Biochemist: Which surface of the target does the binder cover? The target is the molybdopterin synthase sulfur carrier subunit from Candidatus Acetothermia bacterium, and the binder is an antibody Fv.

Target sequence: MRIKVKFFSSFGNLVGTNEAEMELSDGATLAQVMEEVLQRYPQLRQFRKYMVLSVNNRVAEVGIRVREGDVIGIMPPLGGG

Starting design: VH: QVQLVQSGAEVKKPGSSVKVSCKASGGSINKYVISWVRQAPGQGLEWMGWIIPIFNLMNYAQKFQGRVIITADESSNTAYMELNSLKSEDTAVYYCAKAPLYDDKKPGVTHYSAFDIWGQGTMVTVSS VL: DIVLTQTPLSLPVSLGDQASISCRSSQSLVNSKGNNILHWYLQKPGQSPKLLIYKASNRFSGVPDRFSGSGSGTDFTLKISRVEAEDLGVYFCSQTFNVLNPTFGAGTKLELK

Structural biologist: Mainly the target's C-terminal tail, Pro77 to Gly81, which lies against VH CDR-H3 and VL CDR-L1 and CDR-L3. VH CDR-H2 covers target Asn57 to Val59 and reaches Phe8, Met75 and Leu78. Numbering is sequential along each chain. All structures and binding changes here are computed, and none is confirmed by measurement.

Biochemist: What does VH Pro107 to Lys, in CDR-H3, do?

Structural biologist: It is expected to help, and becomes the baseline. Proline has no steady target contact, and lysine only grazes target Phe47, but VH Asp103 gains a hydrogen bond to target Ser9. Removing the rigid proline may let the loop settle differently.

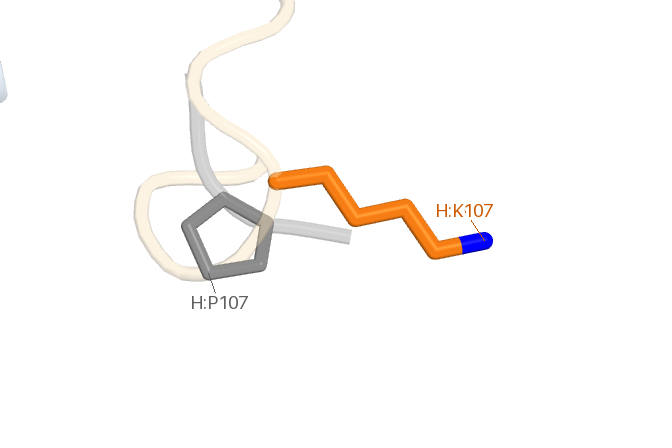
VH Pro107 to Lys has no target residue near enough to draw; close-ups show the old side chain gray, the new one orange and target residues blue. In every panel, a dashed line is a polar contact in that particular model; the text counts only contacts that most of the models share.

Biochemist: And VL Ile37 to Tyr, in CDR-L1?

Structural biologist: Predicted binding is much weaker. Both residues pack against target Gly80, but with tyrosine, VH Tyr112 and Ser113 lose hydrogen bonds to the tail's backbone, and VH His111 loses its packing on target Gly81. The larger ring probably crowds the tail.

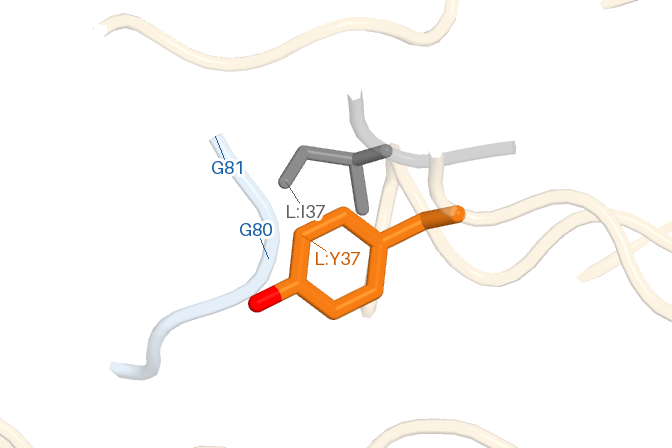
VL Ile37 to Tyr, with target Gly80 and Gly81.

Biochemist: How does VH Asn56 to Leu, in CDR-H2, fare?

Structural biologist: It ranks far worse. The asparagine's backbone hydrogen-bonds to target Asn57, whereas leucine hardly reaches that residue, and VH Phe55 and Asp103 both lose target Ser9. Since the bond uses the backbone, asparagine may matter by supporting the loop's shape.

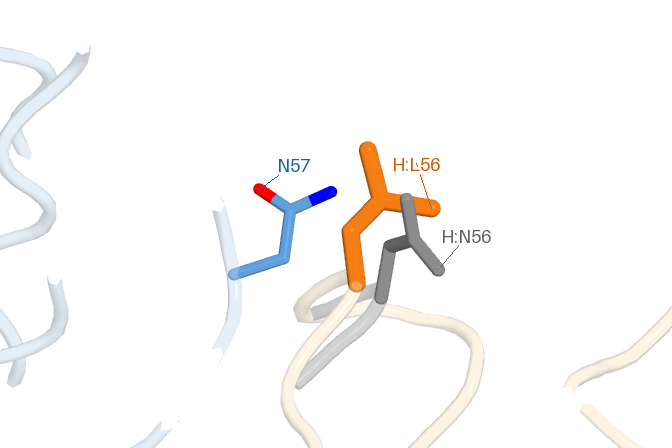
VH Asn56 to Leu, with target Asn57.

Biochemist: What about VH Asn59 to Trp, in the same loop?

Structural biologist: That is predicted to be very damaging. Asparagine rests against target Val59, while the tryptophan variant has no reliably modelled binding arrangement, so contacts cannot explain the result.

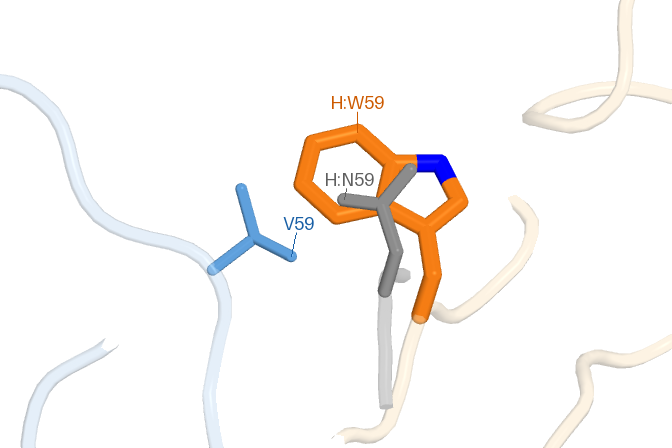
VH Asn59 to Trp, with target Val59.

Biochemist: And VH Asn59 to Met?

Structural biologist: It also ranks far worse, and again the complex cannot be modelled confidently. Both a rigid and a flexible hydrophobic replacement fare poorly, which suggests that the spot beside target Val59 suits something small and polar.

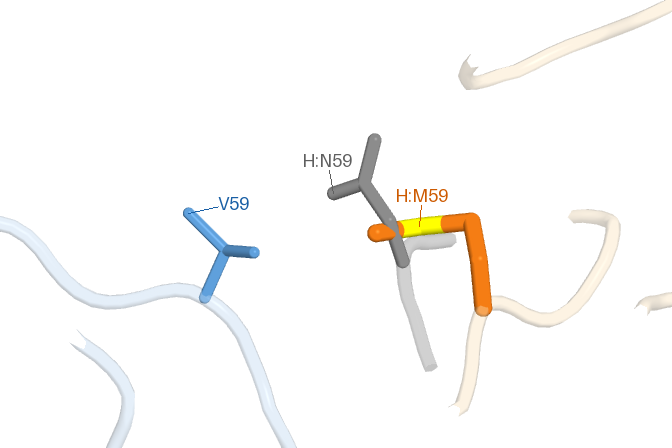
VH Asn59 to Met, with target Val59.

Biochemist: What comes of VH Val109 to Arg, in CDR-H3?

Structural biologist: The mutation is computed to be favorable and joins Lys107 in the baseline. Either residue only brushes target Pro76 and Pro77. Next door, VH Thr110 gains a hydrogen bond to the backbone of target Pro77 and gives up packing on Leu78, so the benefit may be indirect.

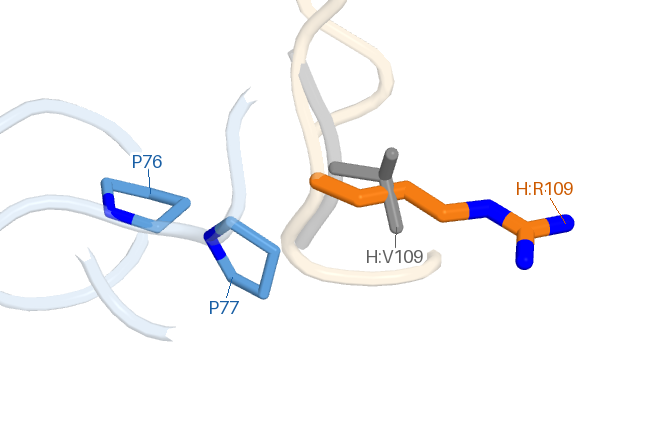
VH Val109 to Arg, with target Pro76 and Pro77.

Biochemist: How about VL Asn35 to Asp, in CDR-L1?

Structural biologist: It is expected to hurt considerably. Asparagine hydrogen-bonds to the backbone of target Gly81. Aspartate makes only glancing contact, and VH Ser113 loses its bond to target Gly80. Aspartate's side chain cannot donate a hydrogen bond, and its charge may repel the target's terminal carboxylate.

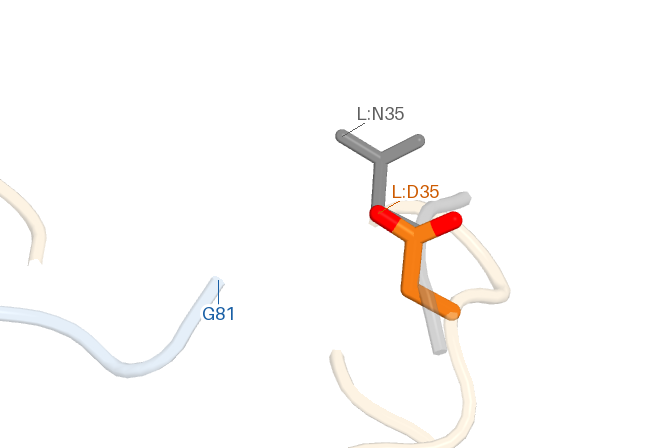
VL Asn35 to Asp, with target Gly81.

Biochemist: What happens with VH Leu57 to Pro, in CDR-H2?

Structural biologist: Predicted binding is far weaker. Leucine packs against target Val59 and Met75, while proline keeps only Met75, and VH Asn56 loses its backbone bond to target Asn57. VH Trp50 and Met58 pick up contacts with target Val59 and Arg58, respectively, but proline's shorter reach and constrained backbone probably cost more.

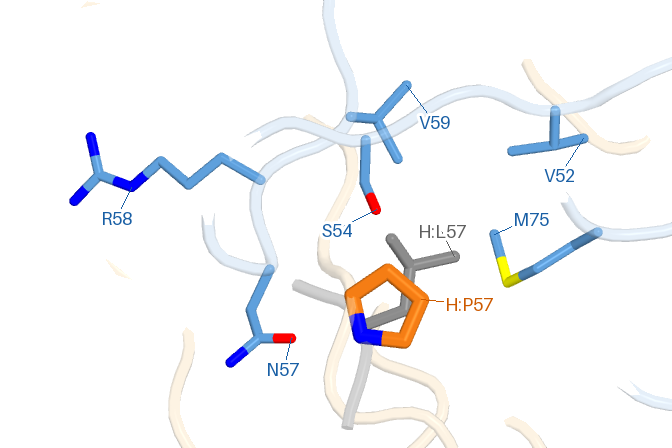
VH Leu57 to Pro, with target residues including Asn57, Arg58, Val59 and Met75.

Biochemist: And VH Ser113 to Arg, in CDR-H3?

Structural biologist: That is computed to be highly unfavorable. Serine hydrogen-bonds to the backbone of target Gly80. Arginine instead packs on target Leu78 and bonds to its backbone, and the binder shifts. Despite new CDR-H2 contacts, VH Thr110 loses its bonds to target Pro77, and VH Asp103 its bond to Ser9. The long side chain seems not to fit the original arrangement.

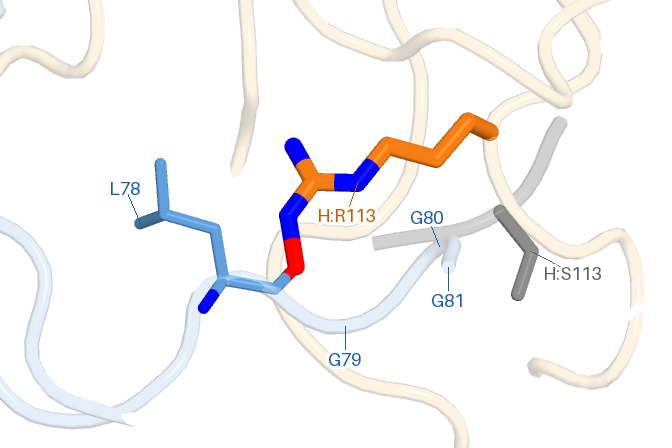
VH Ser113 to Arg, with target Leu78 to Gly81.

Biochemist: What does VH Gly108 to Pro do in that loop?

Structural biologist: It is predicted to be tolerated, with little change, so the baseline keeps glycine. Glycine skims target Ser10, Phe11, Phe47, Pro76 and Pro77, while proline packs against Phe11, Phe47 and Pro76. The contacts don't explain why this added packing brings no gain.

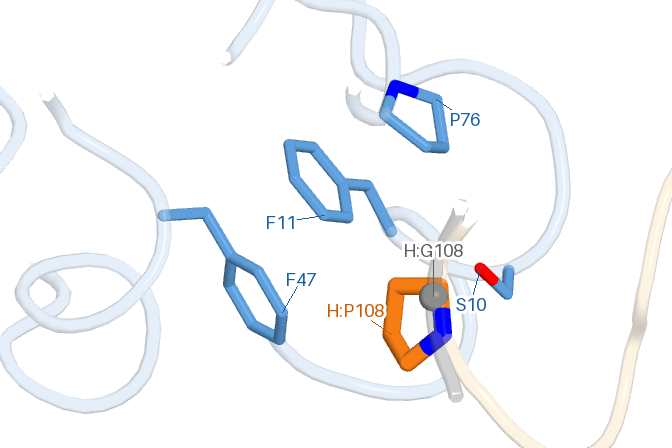
VH Gly108 to Pro, with target Ser10, Phe11, Phe47 and Pro76.

Biochemist: How does VH Thr110 to Tyr, also in CDR-H3, compare?

Structural biologist: It ranks about level and is not carried forward. Tyrosine keeps the backbone bonds to target Pro77 and Gly79, lacks threonine's side-chain bond to Pro77, packs on Ser9 and Pro76, and hydrogen-bonds to Ser9. VH Tyr112 and VL Asn31 gain bonds to the tail, but VH Phe55 and Asp103 lose target Ser9. Gains and losses appear to cancel.

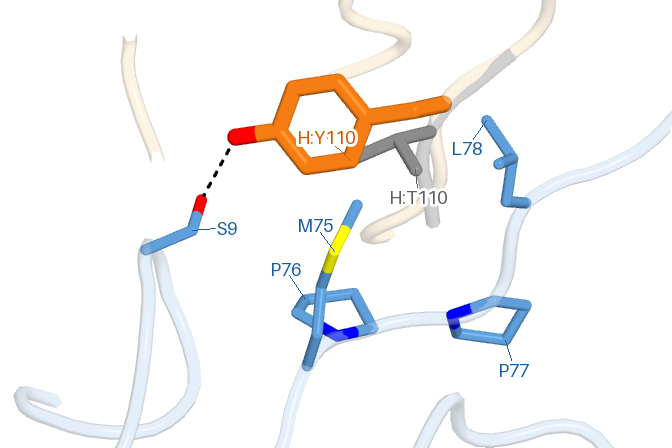
VH Thr110 to Tyr, with target Ser9 and Met75 to Leu78.

Biochemist: What about VL Asn31 to Asp, in CDR-L1?

Structural biologist: Predicted binding is weaker. In the baseline, this asparagine hydrogen-bonds to the backbone of target Gly81. Aspartate scarcely touches it, and VL Asn35 loses its own bond there too. As in the Asn35 round, an acid seems ill suited to the target's C-terminus.

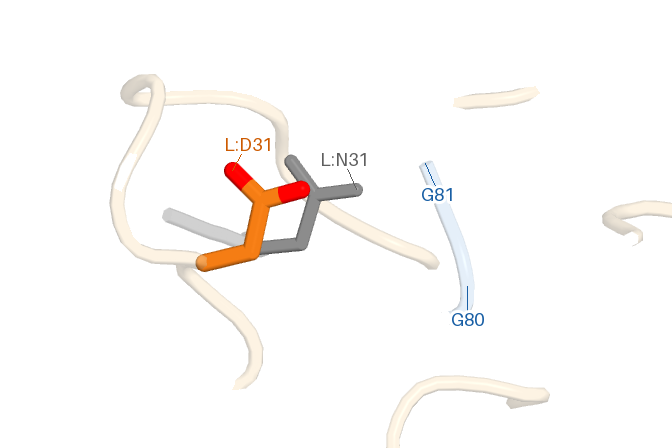
VL Asn31 to Asp, with target Gly80 and Gly81.

Biochemist: And VH Arg109 to Tyr, in CDR-H3?

Structural biologist: The mutation is expected to hurt badly. Arginine lightly touches target Pro76 and Pro77, whereas tyrosine grazes Ser9. VH Phe55 and Asp103 lose target Ser9, and VH Thr110 loses its backbone pairing with Pro77, although VH Ile52 gains packing on Leu78. Since both valine and arginine fare better, a rigid, bulky ring may disturb the loop.

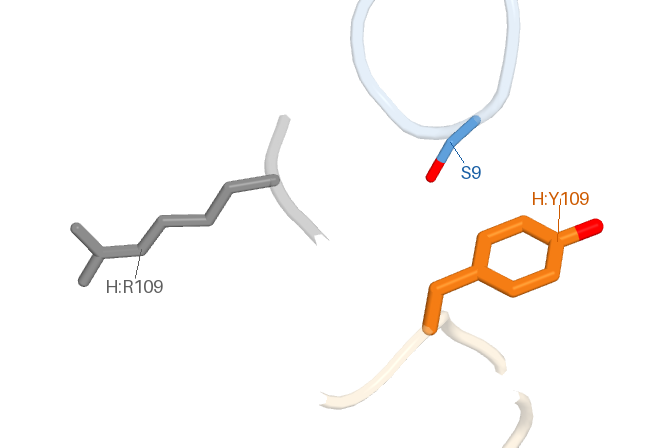
VH Arg109 to Tyr, with target Ser9 and the old binder laid onto the new pose.

Biochemist: How does VL Val99 to Gln, in CDR-L3, turn out?

Structural biologist: It ranks much worse. Glutamine keeps valine's packing on target Leu78 and Gly79 and even adds a hydrogen bond to the Gly79 backbone. Other contacts reshuffle: VH Thr110 trades its side-chain bond to target Pro77 for packing on Leu78, VH Tyr112 loses Leu78, and VH Met58 stops packing on Asn57. Burying a polar amide beside leucine may cost more than the new bond returns.

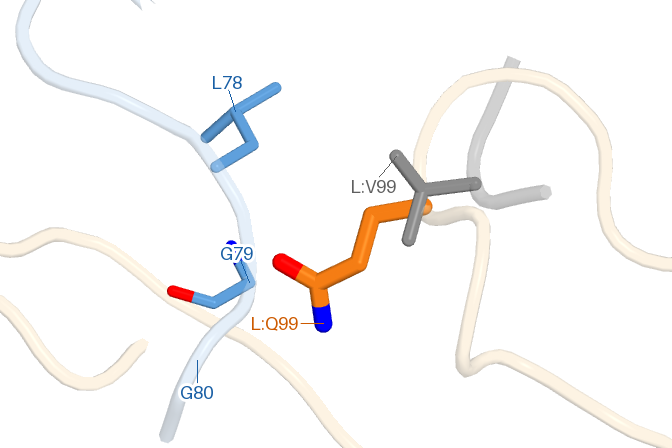
VL Val99 to Gln, with target Leu78, Gly79 and Gly80.

Biochemist: What does VH Thr110 to Ile, in CDR-H3, do?

Structural biologist: It is predicted to be advantageous and enters the baseline. Isoleucine keeps the backbone bonds to target Pro77 and Gly79 and replaces threonine's side-chain bond with packing on Pro76 and Leu78. VH Tyr112 and VL Asn31 gain bonds to target Gly81 and Gly80, respectively, while VH Ser113 loses its bond and VH His111 and Tyr112 lose some packing. Tyrosine brings those same new bonds without a gain, so isoleucine's advantage may lie in nonpolar packing that leaves the Ser9 contacts intact.

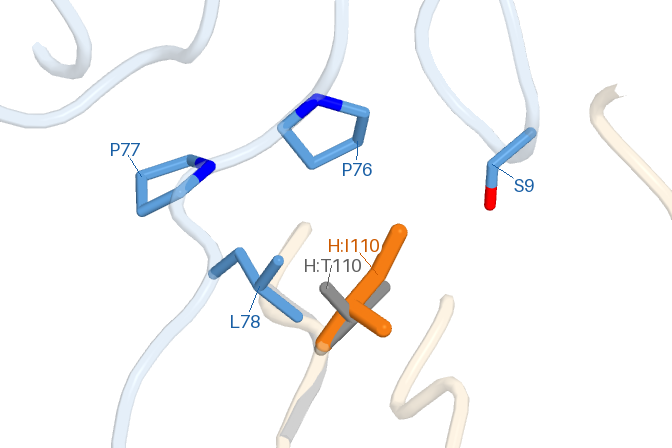
VH Thr110 to Ile, with target Ser9, Pro76, Pro77 and Leu78.

Biochemist: Which design is best overall?

Structural biologist: The one carrying VH Pro107 to Lys, Val109 to Arg and Thr110 to Ile. It ranks far better than the start, and its interface is predicted with confidence.

Final design: VH: QVQLVQSGAEVKKPGSSVKVSCKASGGSINKYVISWVRQAPGQGLEWMGWIIPIFNLMNYAQKFQGRVIITADESSNTAYMELNSLKSEDTAVYYCAKAPLYDDKKKGRIHYSAFDIWGQGTMVTVSS VL: DIVLTQTPLSLPVSLGDQASISCRSSQSLVNSKGNNILHWYLQKPGQSPKLLIYKASNRFSGVPDRFSGSGSGTDFTLKISRVEAEDLGVYFCSQTFNVLNPTFGAGTKLELK

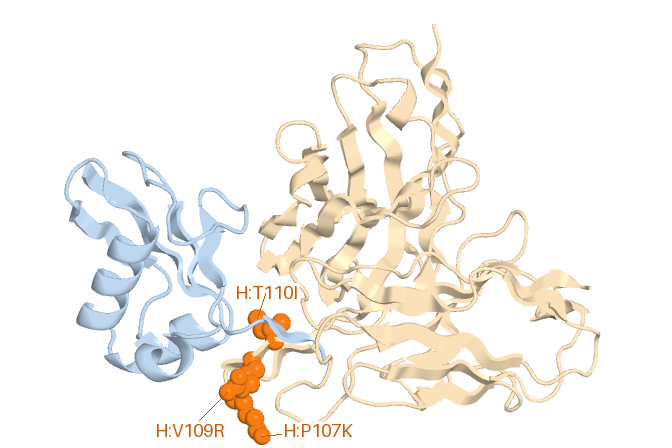
The whole final complex, with the target pale blue, the binder pale orange and the side chains that differ from the start as orange spheres.

Biochemist: So what does this target want from a binder?

Structural biologist: The predictions favor holding its tail by the backbone, through VH positions 110 and 112, with compact nonpolar side chains, VH Ile110 and VL Val99, joining VH Trp50 around target Leu78. Near the terminal glycines they favor neutral amides at VL 31 and 35, isoleucine at VL 37 and a small residue at VH 113.

On the patch from target Asn57 to Val59, they favor backbone pairing by VH Met58, leucine at VH 57 and asparagines at VH 56 and 59. Lysine at VH 107 and arginine at VH 109 are expected to help, probably indirectly.

They disfavor acids near the target's C-terminus, glutamine at VL 99, bulk at VL 37 or VH 113, tyrosine at VH 109, proline at VH 57 and hydrophobic replacements for those CDR-H2 asparagines. An added contact is not expected to pay when it disturbs those around it.